# A minibinder against a Micrococcales cupin

The target is a cupin from Micrococcales, possibly one domain of a larger protein: MSTITHTLQVKSHDKPDERRAPEKTLLELNHLGEYSIGRMTMQPGWTWADDIKPVVNTDSCQLLHVGYCVSGALETMLDDGTTATISSGDSYVIPPGHNARVLGDEPYVAIEVHSAADYGVPSSS

The starting binder has 67 residues: SGEEESGGSNSEEIERLRRRIDMLEMMLDQLEDQKARGANSEAMIENIEYIRERLKELYEELAEALQ

Co-folded model of the target and the binder:
């Protein structure tokens, strides 16, 4: 079993291996061997300050995010005051120490990489 | 019968607790994974500890609501 180099795997995120649906958020996660890929959907009006901060009680998010925006837009704000907007077609890294909010009236949809980000993520790119 | 069907507001509380638990578990899973792979700031460690304590409280609240 574990001796197979690769097997063709195709999984739909419409029927994911795992599904979590906190308020205004949907995570649809597929496990593809050593990698996990999540489709994250956040509804209009979602902000870290309104929807996460009261629950985790920290001033900013301490997660690192690596992903690709499928549609919608997200504004990110780092603790040092740096800001950026992520929009459809963008790849991104959002370092720990940030806030964020969904922009506009469209859901923000992104693909985020889990596990593979720590798989010796090339610092040389 | 109407004598024991008074669970409406209790059902809404259970759903709210489940959604909040979902959020915290999702956050904790990602924080633990990133910590295991080398992200290890003091702020992250404190965040993990807080979330674990908050989850304990929410699990107790959920258990009480389900009684």
């Amino acid at each position: 079993m574990s001796t197979i180099t690769h097997t063709l795997q195709v999984k739909s995120h419409d029927k994911p291996d795992e599904r979590r649906a906190p308020e205004k958020t949907l995570l649809e996660l597929n496990h593809l061997g050593e990698y996990s890929i999540g489709r994250m959907t956040m509804q209009p009006g979602w902000t870290w300050a309104d929807d996460i901060k009261p629950v985790v009680n920290t001033d900013s998010c301490q997660l690192l995010h690596v992903g690709y925006c499928v549609s919608g837009a997200l504004e990110t704000m780092l603790d040092d005051g740096t800001t950026a907007t992520i929009s459809s077609g963008d790849s991104y890294v959002i370092p720990p120490g940030h806030n964020a909010r969904v922009l506009g009236d469209e859901p923000y949809v992104a693909i985020e990489v889990h596990s593979a980000a720590d798989y010796g993520v090339p610092s040389s790119s | 019968s109407g004598e024991e069907e008074s669970g409406g507001s209790n059902s809404e509380e259970i759903e709210r607790l489940r959604r909040r638990i979902d959020m915290l578990e999702m956050m904790l899973d990602q924080l633990e994974d990133q910590k295991a792979r080398g992200a290890n700031s003091e702020a992250m460690i404190e965040n993990i500890e807080y979330i674990r304590e908050r989850l304990k409280e929410l699990y107790e609240e959920l258990a009480e609501a389900l009684q």

The site combines a hydrophobic helical patch (target I52, V55 and V56), strand residues such as R20, L27 and H114, and loops around P22, T58 to L64, and D118. Binder helix 2 runs across it, while helix 3 lies beside target V56 to Q62. Every structure here is computed, as is every verdict on whether an edit strengthens, weakens or maintains binding.

## 1. Binder positions 25, 47, 50 and 54

Together, E25->I, N47->A, Y50->F and R54->E are predicted to be harmless. I25 trades a salt bridge with target R20 for nonpolar contact, and binder D29 loses its bridge to that arginine too. A47 only grazes target V56 and T58, and E54 has no steady partner. F50 keeps the tyrosine's contacts and adds target V55, which may offset the losses. The starting design remains the running best.

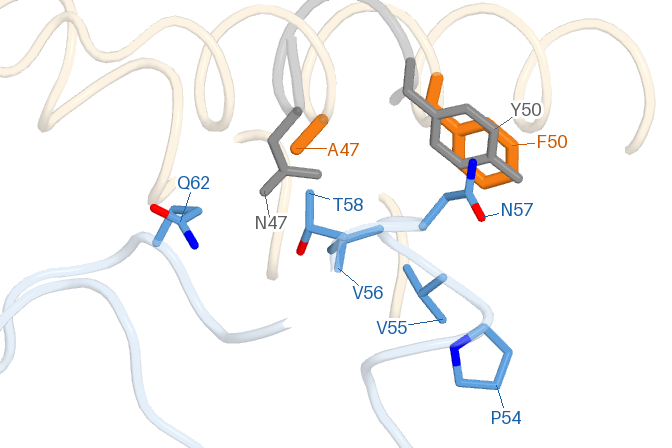
Y50->F and N47->A near target V55, V56, N57 and T58, with old side chains gray, new ones orange and target residues blue. Only one of the repeated predictions is pictured each time, with dashes for its possible hydrogen bonds; the text counts only contacts that most of the models share.

## 2. Binder positions 37 and 47

The pair R37->M and N47->Q is also predicted to be harmless. M37 touches target A117 instead of S115 and D118. Where N47 simply rested against target T58, the longer Q47 hydrogen-bonds to it and to the backbone of S60 and Q62. These bonds bring no net gain here, and neither edit is kept.

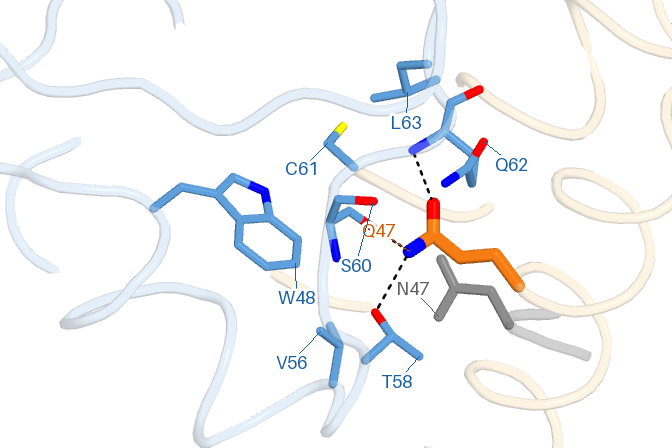
N47->Q beside target T58, S60, C61 and Q62.

## 3. Binder positions 34 and 43

Combining Q34->Y with A43->G is predicted to be very harmful. Q34 lay against target L63 and L64 and hydrogen-bonded to the L64 backbone, while A43 touched target Q62. A bulky ring may not fit where the amide did, but the variant cannot be placed reliably and the blame cannot be divided. Both edits are dropped.

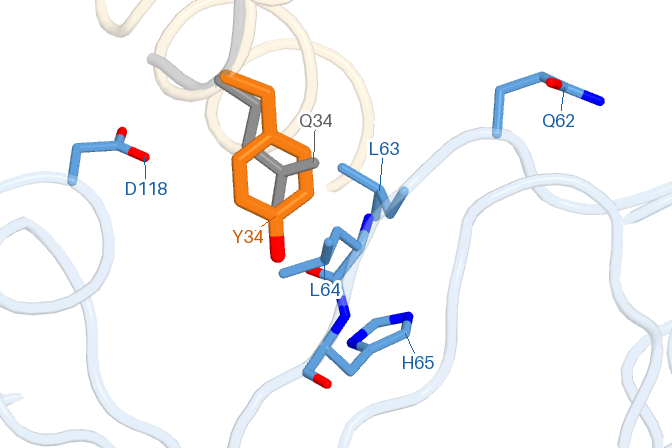
Q34->Y, laid onto the earlier design's pose, near target Q62, L63 and L64.

## 4. Binder positions 34 and 50

Q34->N with Y50->M is predicted to be harmful. Asparagine retains the amide but is one carbon shorter, so it may fall short of the target L64 backbone. Methionine removes the ring that met target V56 and N57. The modelled complex is too uncertain to test either idea, and the running best stands.

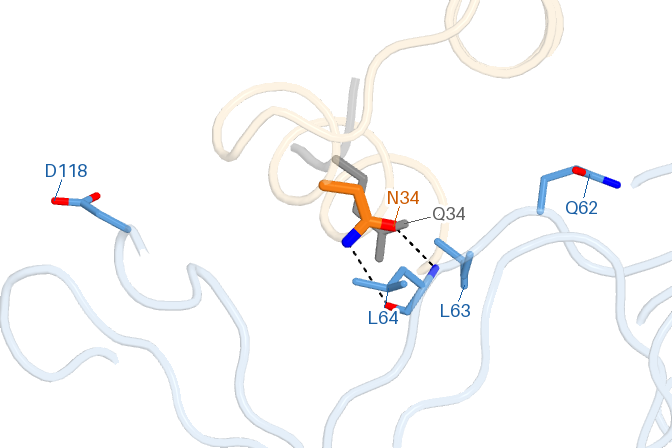
Q34->N near target Q62, L63 and L64.

## 5. Binder positions 22, 23, 25 and 37

The set D22->G, M23->W, E25->D and R37->K is predicted to be severely harmful and is discarded. The original residues supplied a hydrogen bond to the target A21 backbone, packing against P22 and I52, a salt bridge to R20, and contact with S115 and D118. Glycine could loosen helix 2 and tryptophan could crowd the interface, though no dependable pose shows this.

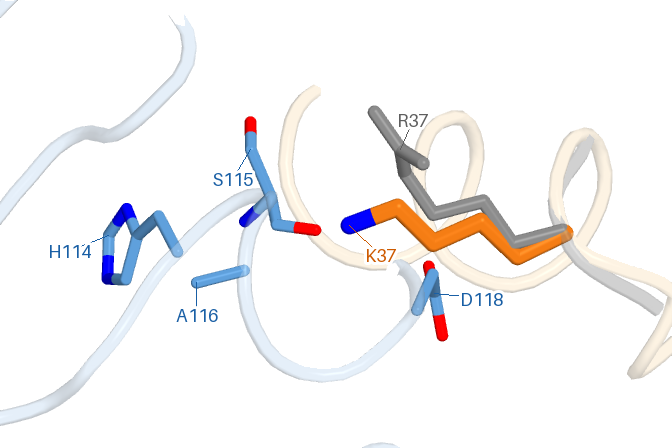
R37->K, laid onto the earlier design's pose, near target H114, S115 and D118.

## 6. Binder positions 20, 22, 37 and 47

R20->N, D22->E, R37->M and N47->Q are jointly predicted to be helpful, and all four enter the running best. N20 settles against target V55, which the arginine only brushed. E22 preserves the hydrogen bond to the target A21 backbone and now lies against R20 and A21. Q47 makes the bonds seen in trial 2, while M37 hardly reaches target S115. Since those last two edits gave no gain alone, the edits at 20 and 22 probably contribute, separately or in combination.

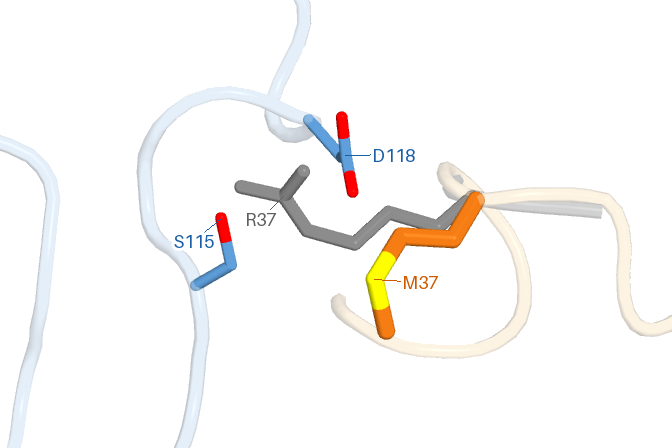
R37->M near target S115 and D118.

## 7. Binder position 34

By itself, Q34->L is predicted to be very harmful. Leucine might seem a natural partner for target L63 and L64, but its side chain cannot hydrogen-bond to the L64 backbone. No credible pose emerges, suggesting that this spot needs glutamine's polar tip or its shape. Q34 stays.

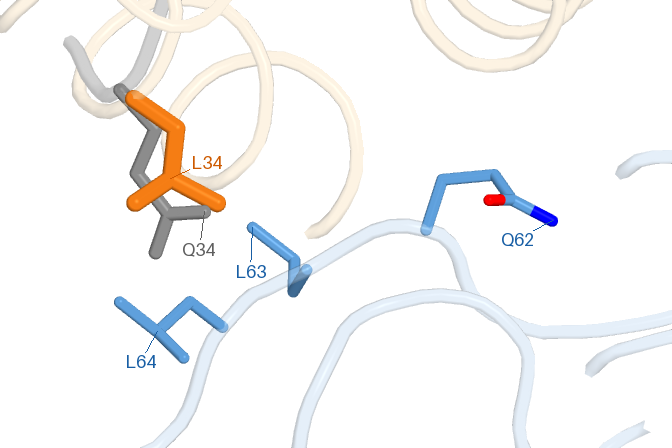
Q34->L, laid onto the earlier design's pose, beside target Q62, L63 and L64.

## 8. Binder position 37

M37->H is predicted to be helpful and is carried forward. The histidine sits against target S115, which methionine scarcely reached, and binder Q30 regains a contact with target H114 lost in trial 6. A compact polar ring may seat this end of helix 2 more snugly.

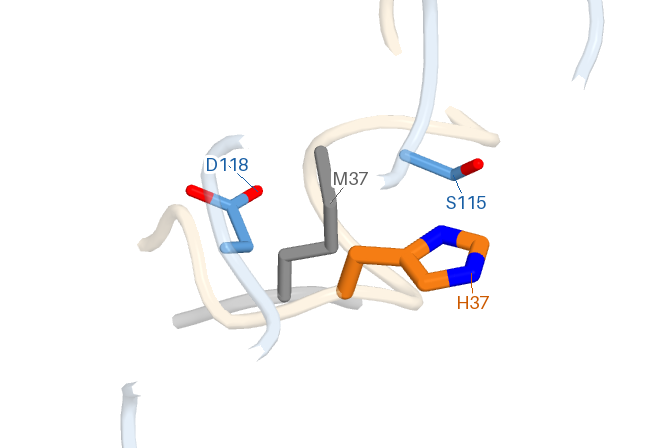
M37->H near target S115 and D118.

## 9. Binder positions 43 and 50

The predicted effect of A43->G with Y50->Q is helpful, so both join the running best. G43 retains only a faint contact with target Q62. Y50 had spanned target V56, N57 and T58, hydrogen-bonding to N57, whereas Q50 meets only T58. These reduced contacts do not explain the gain. Glycine's acceptability at 43 does point toward Q34->Y as the problem in trial 3.

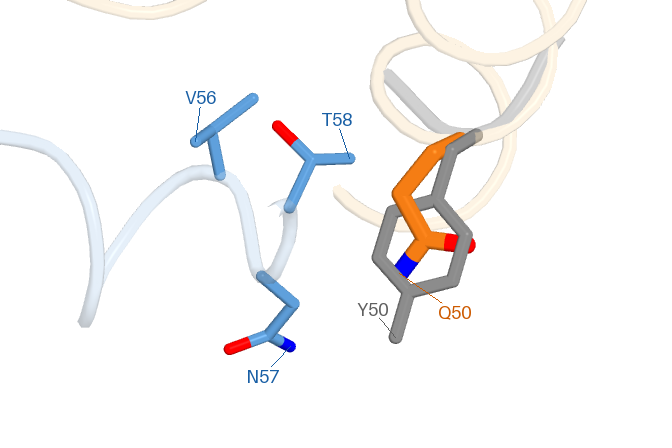
Y50->Q beside target V56, N57 and T58.

## 10. Binder positions 24 and 27

L24->Y plus M27->E is predicted to be strongly harmful. Binder L24 and M27 covered the hydrophobic patch of target I52, V55 and V56. Burying a carboxylate there would be costly, and tyrosine may be too large, but the variant's placement is uncertain and neither edit is isolated. Both are rejected.

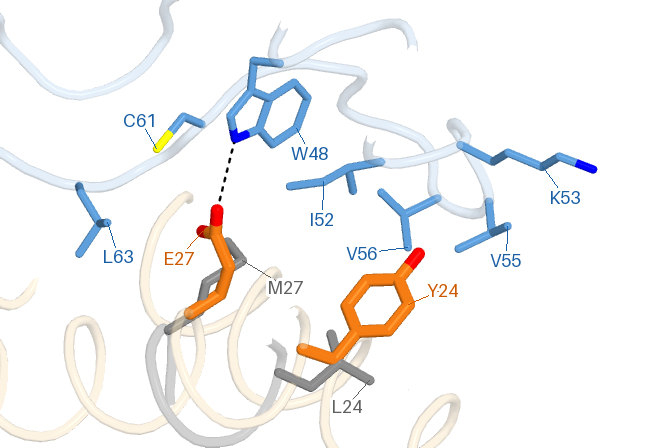
L24->Y and M27->E near target W48, I52, V55 and V56.

## 11. Binder positions 23, 34, 44 and 54

Made together, M23->S, Q34->K, M44->K and R54->V are predicted to be very harmful, leaving the running best unchanged. Serine offers little to replace methionine against target P22 and I52. Lysine replaces the amide bonded to the target L64 backbone, and valine cannot reproduce binder R54's bond to the target V55 backbone. M44 only skimmed target Q62. Without a trustworthy pose, the cause remains open.

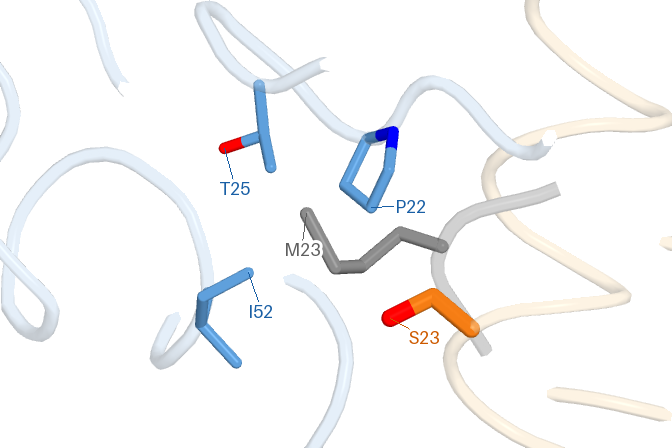
M23->S near target P22, T25 and I52.

## 12. Binder positions 19, 43, 47 and 51

R19->K, G43->Y, Q47->N and I51->V are predicted to be highly harmful as a group, and none is kept. K19 loses the salt bridge to target E23, and Y43 finds no lasting contact. N47 still touches target Q62 but loses the bonds to T58 and the S60 and Q62 backbone. V51 withdraws from target V56. The shorter side chains may leave helix 3 poorly anchored, consistent with binder Q50 also leaving target T58.

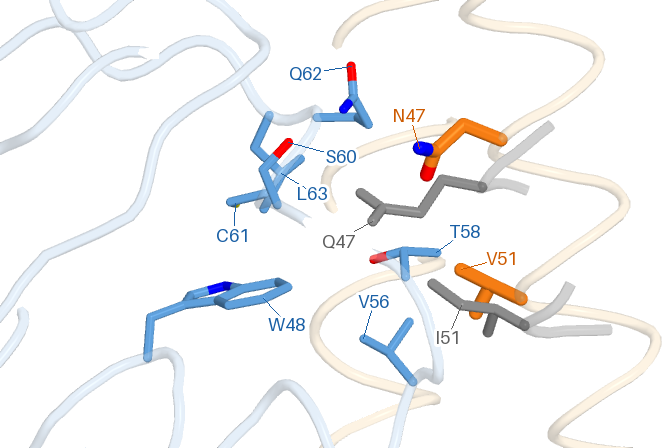
Q47->N and I51->V near target V56, T58, S60 and Q62.

## 13. Binder positions 27, 29, 31 and 34

The combination M27->F, D29->F, L31->A and Q34->E is predicted to be very harmful and is set aside. F27 extends from target I52 and V56 to W48, C61 and L63. F29 spreads over target E18, R20, L27 and L29, giving up the R20 salt bridge but relieving a like-charge approach to E18. E34 keeps the target L64 backbone bond and adds one to Y119, while A31 nearly loses target L63. The broader contacts do not account for the result; lost leucine packing or a partly buried charge at 34 might.

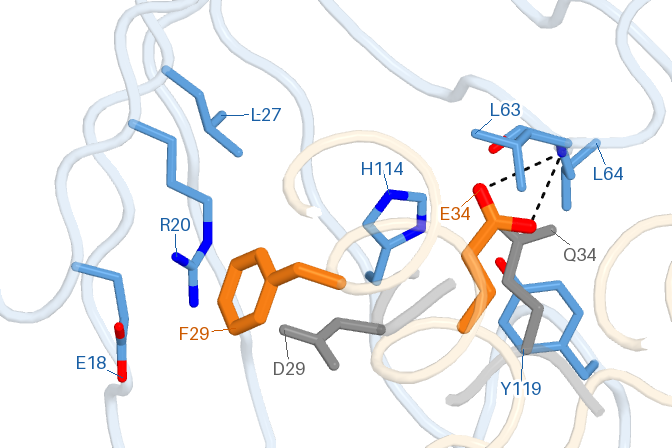
Q34->E and D29->F among target E18, R20, L27, L63, L64 and Y119.

## 14. Binder positions 19 and 48

R19->N and I48->M together are predicted to be helpful and become part of the running best. N19 exchanges the salt bridge with target E23 for a hydrogen bond to its backbone and packing against P22 and E23. Binder E22 also gains contact with target P22, suggesting a closer fit to this loop. Position 48 has no steady target contact either way, though it could act through the binder's fold.

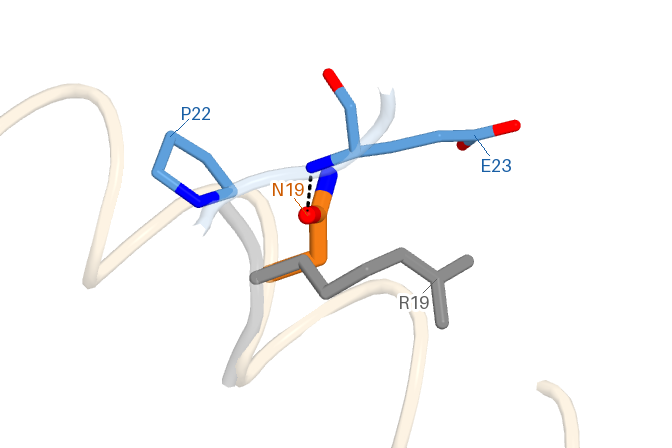
R19->N beside target P22 and E23.

## 15. Binder positions 37 and 41

H37->M with S41->T is predicted to be harmless. In the running best, H37 now touches target A116 and A117 and hydrogen-bonds to the A116 backbone; M37 rests on S115 instead. T41 loses a marginal contact with target Q62. The backbone bond appears dispensable, but with no gain, neither edit is adopted.

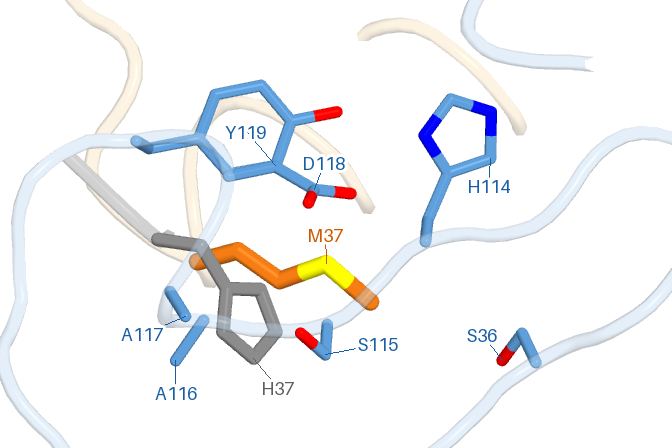
H37->M near target S115, A116 and A117.

## 16. Binder position 37

Alone, H37->M is again predicted to be harmless. Methionine gives up the target A116 backbone bond but lies against S115, A116 and Y119, which may compensate. Histidine stays, although its advantage in trial 8 seems to depend on the surrounding design.

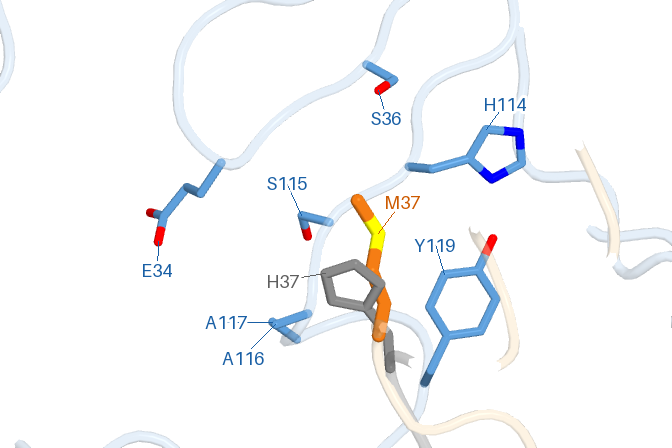
H37->M near target S115, A116, A117 and Y119.

## 17. Binder position 38

G38->A is predicted to be harmful. This loop glycine has no steady target contact, and alanine merely grazes target Y119, which explains little. The turn after helix 2 may need backbone angles that glycine adopts most easily. G38 is retained.

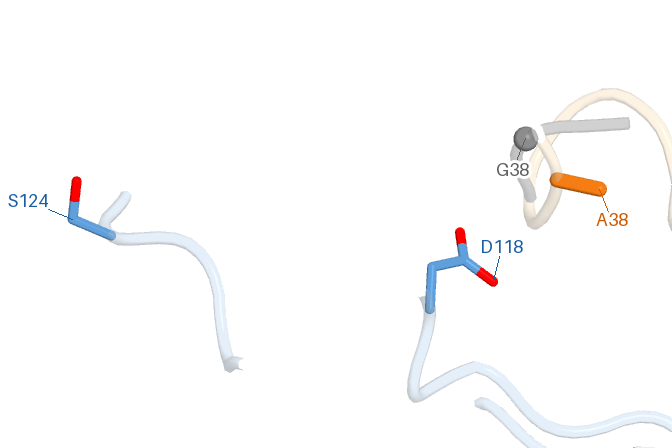
G38->A near target D118 and S124.

## 18. Binder positions 39 and 44

The prediction for A39->L with M44->S is harmless. L39 reaches from the binder's loop to target L64, where alanine had no steady contact, and S44 brushes target Q62 as methionine did. The added contact brings no net benefit, so the running best holds.

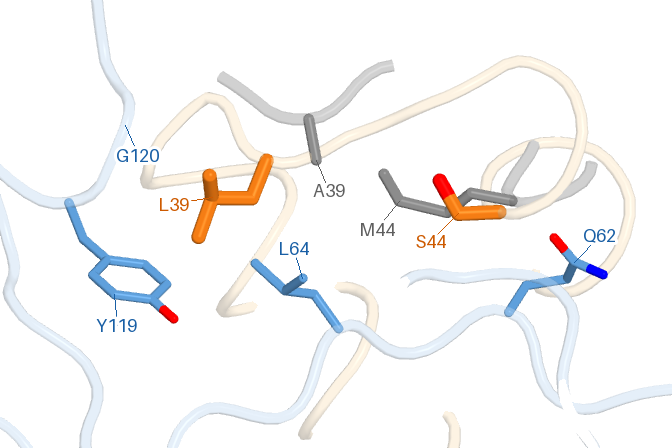
A39->L and M44->S near target Q62, L64 and Y119.

## What the predictions favor

The overall best comes from trial 14, with a confidently modelled interface and much better predicted binding than the start. It carries R19->N, R20->N, D22->E, R37->H, A43->G, N47->Q, I48->M and Y50->Q.

Its sequence is: SGEEESGGSNSEEIERLRNNIEMLEMMLDQLEDQKAHGANSEGMIEQMEQIRERLKELYEELAEALQ

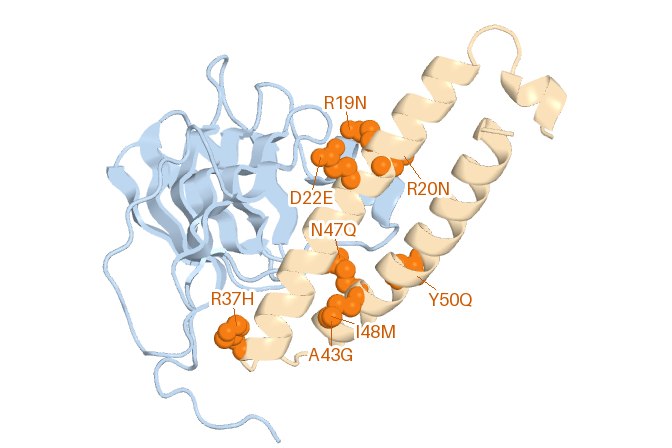
The final complex, with the target pale blue, the binder pale orange and side chains that differ from the start as orange spheres.

The predictions favor a hydrophobic center of medium-sized side chains: binder M23, L24, M26, M27, L31 and I51 against target P22, L27, I52, V55, V56 and L63. Sets of edits that shrink, enlarge or charge these residues fare badly, though none was changed alone.

Around that center, the favored designs hydrogen-bond to target backbone: binder N19 to E23, E22 to A21, Q34 to L64, Q47 to S60 and Q62, and R54 to V55. Glutamine at 34 has the strongest support, since every variant replacing it fares worse, including leucine alone. Binder E25 and D29 pair with target R20, although those bridges appear expendable in trial 1. Position 37 accepts histidine or methionine, and position 50 needs no aromatic ring.

The models argue against replacing binder Q34 or G38, disturbing the hydrophobic center, and adding bulk merely to make more contacts.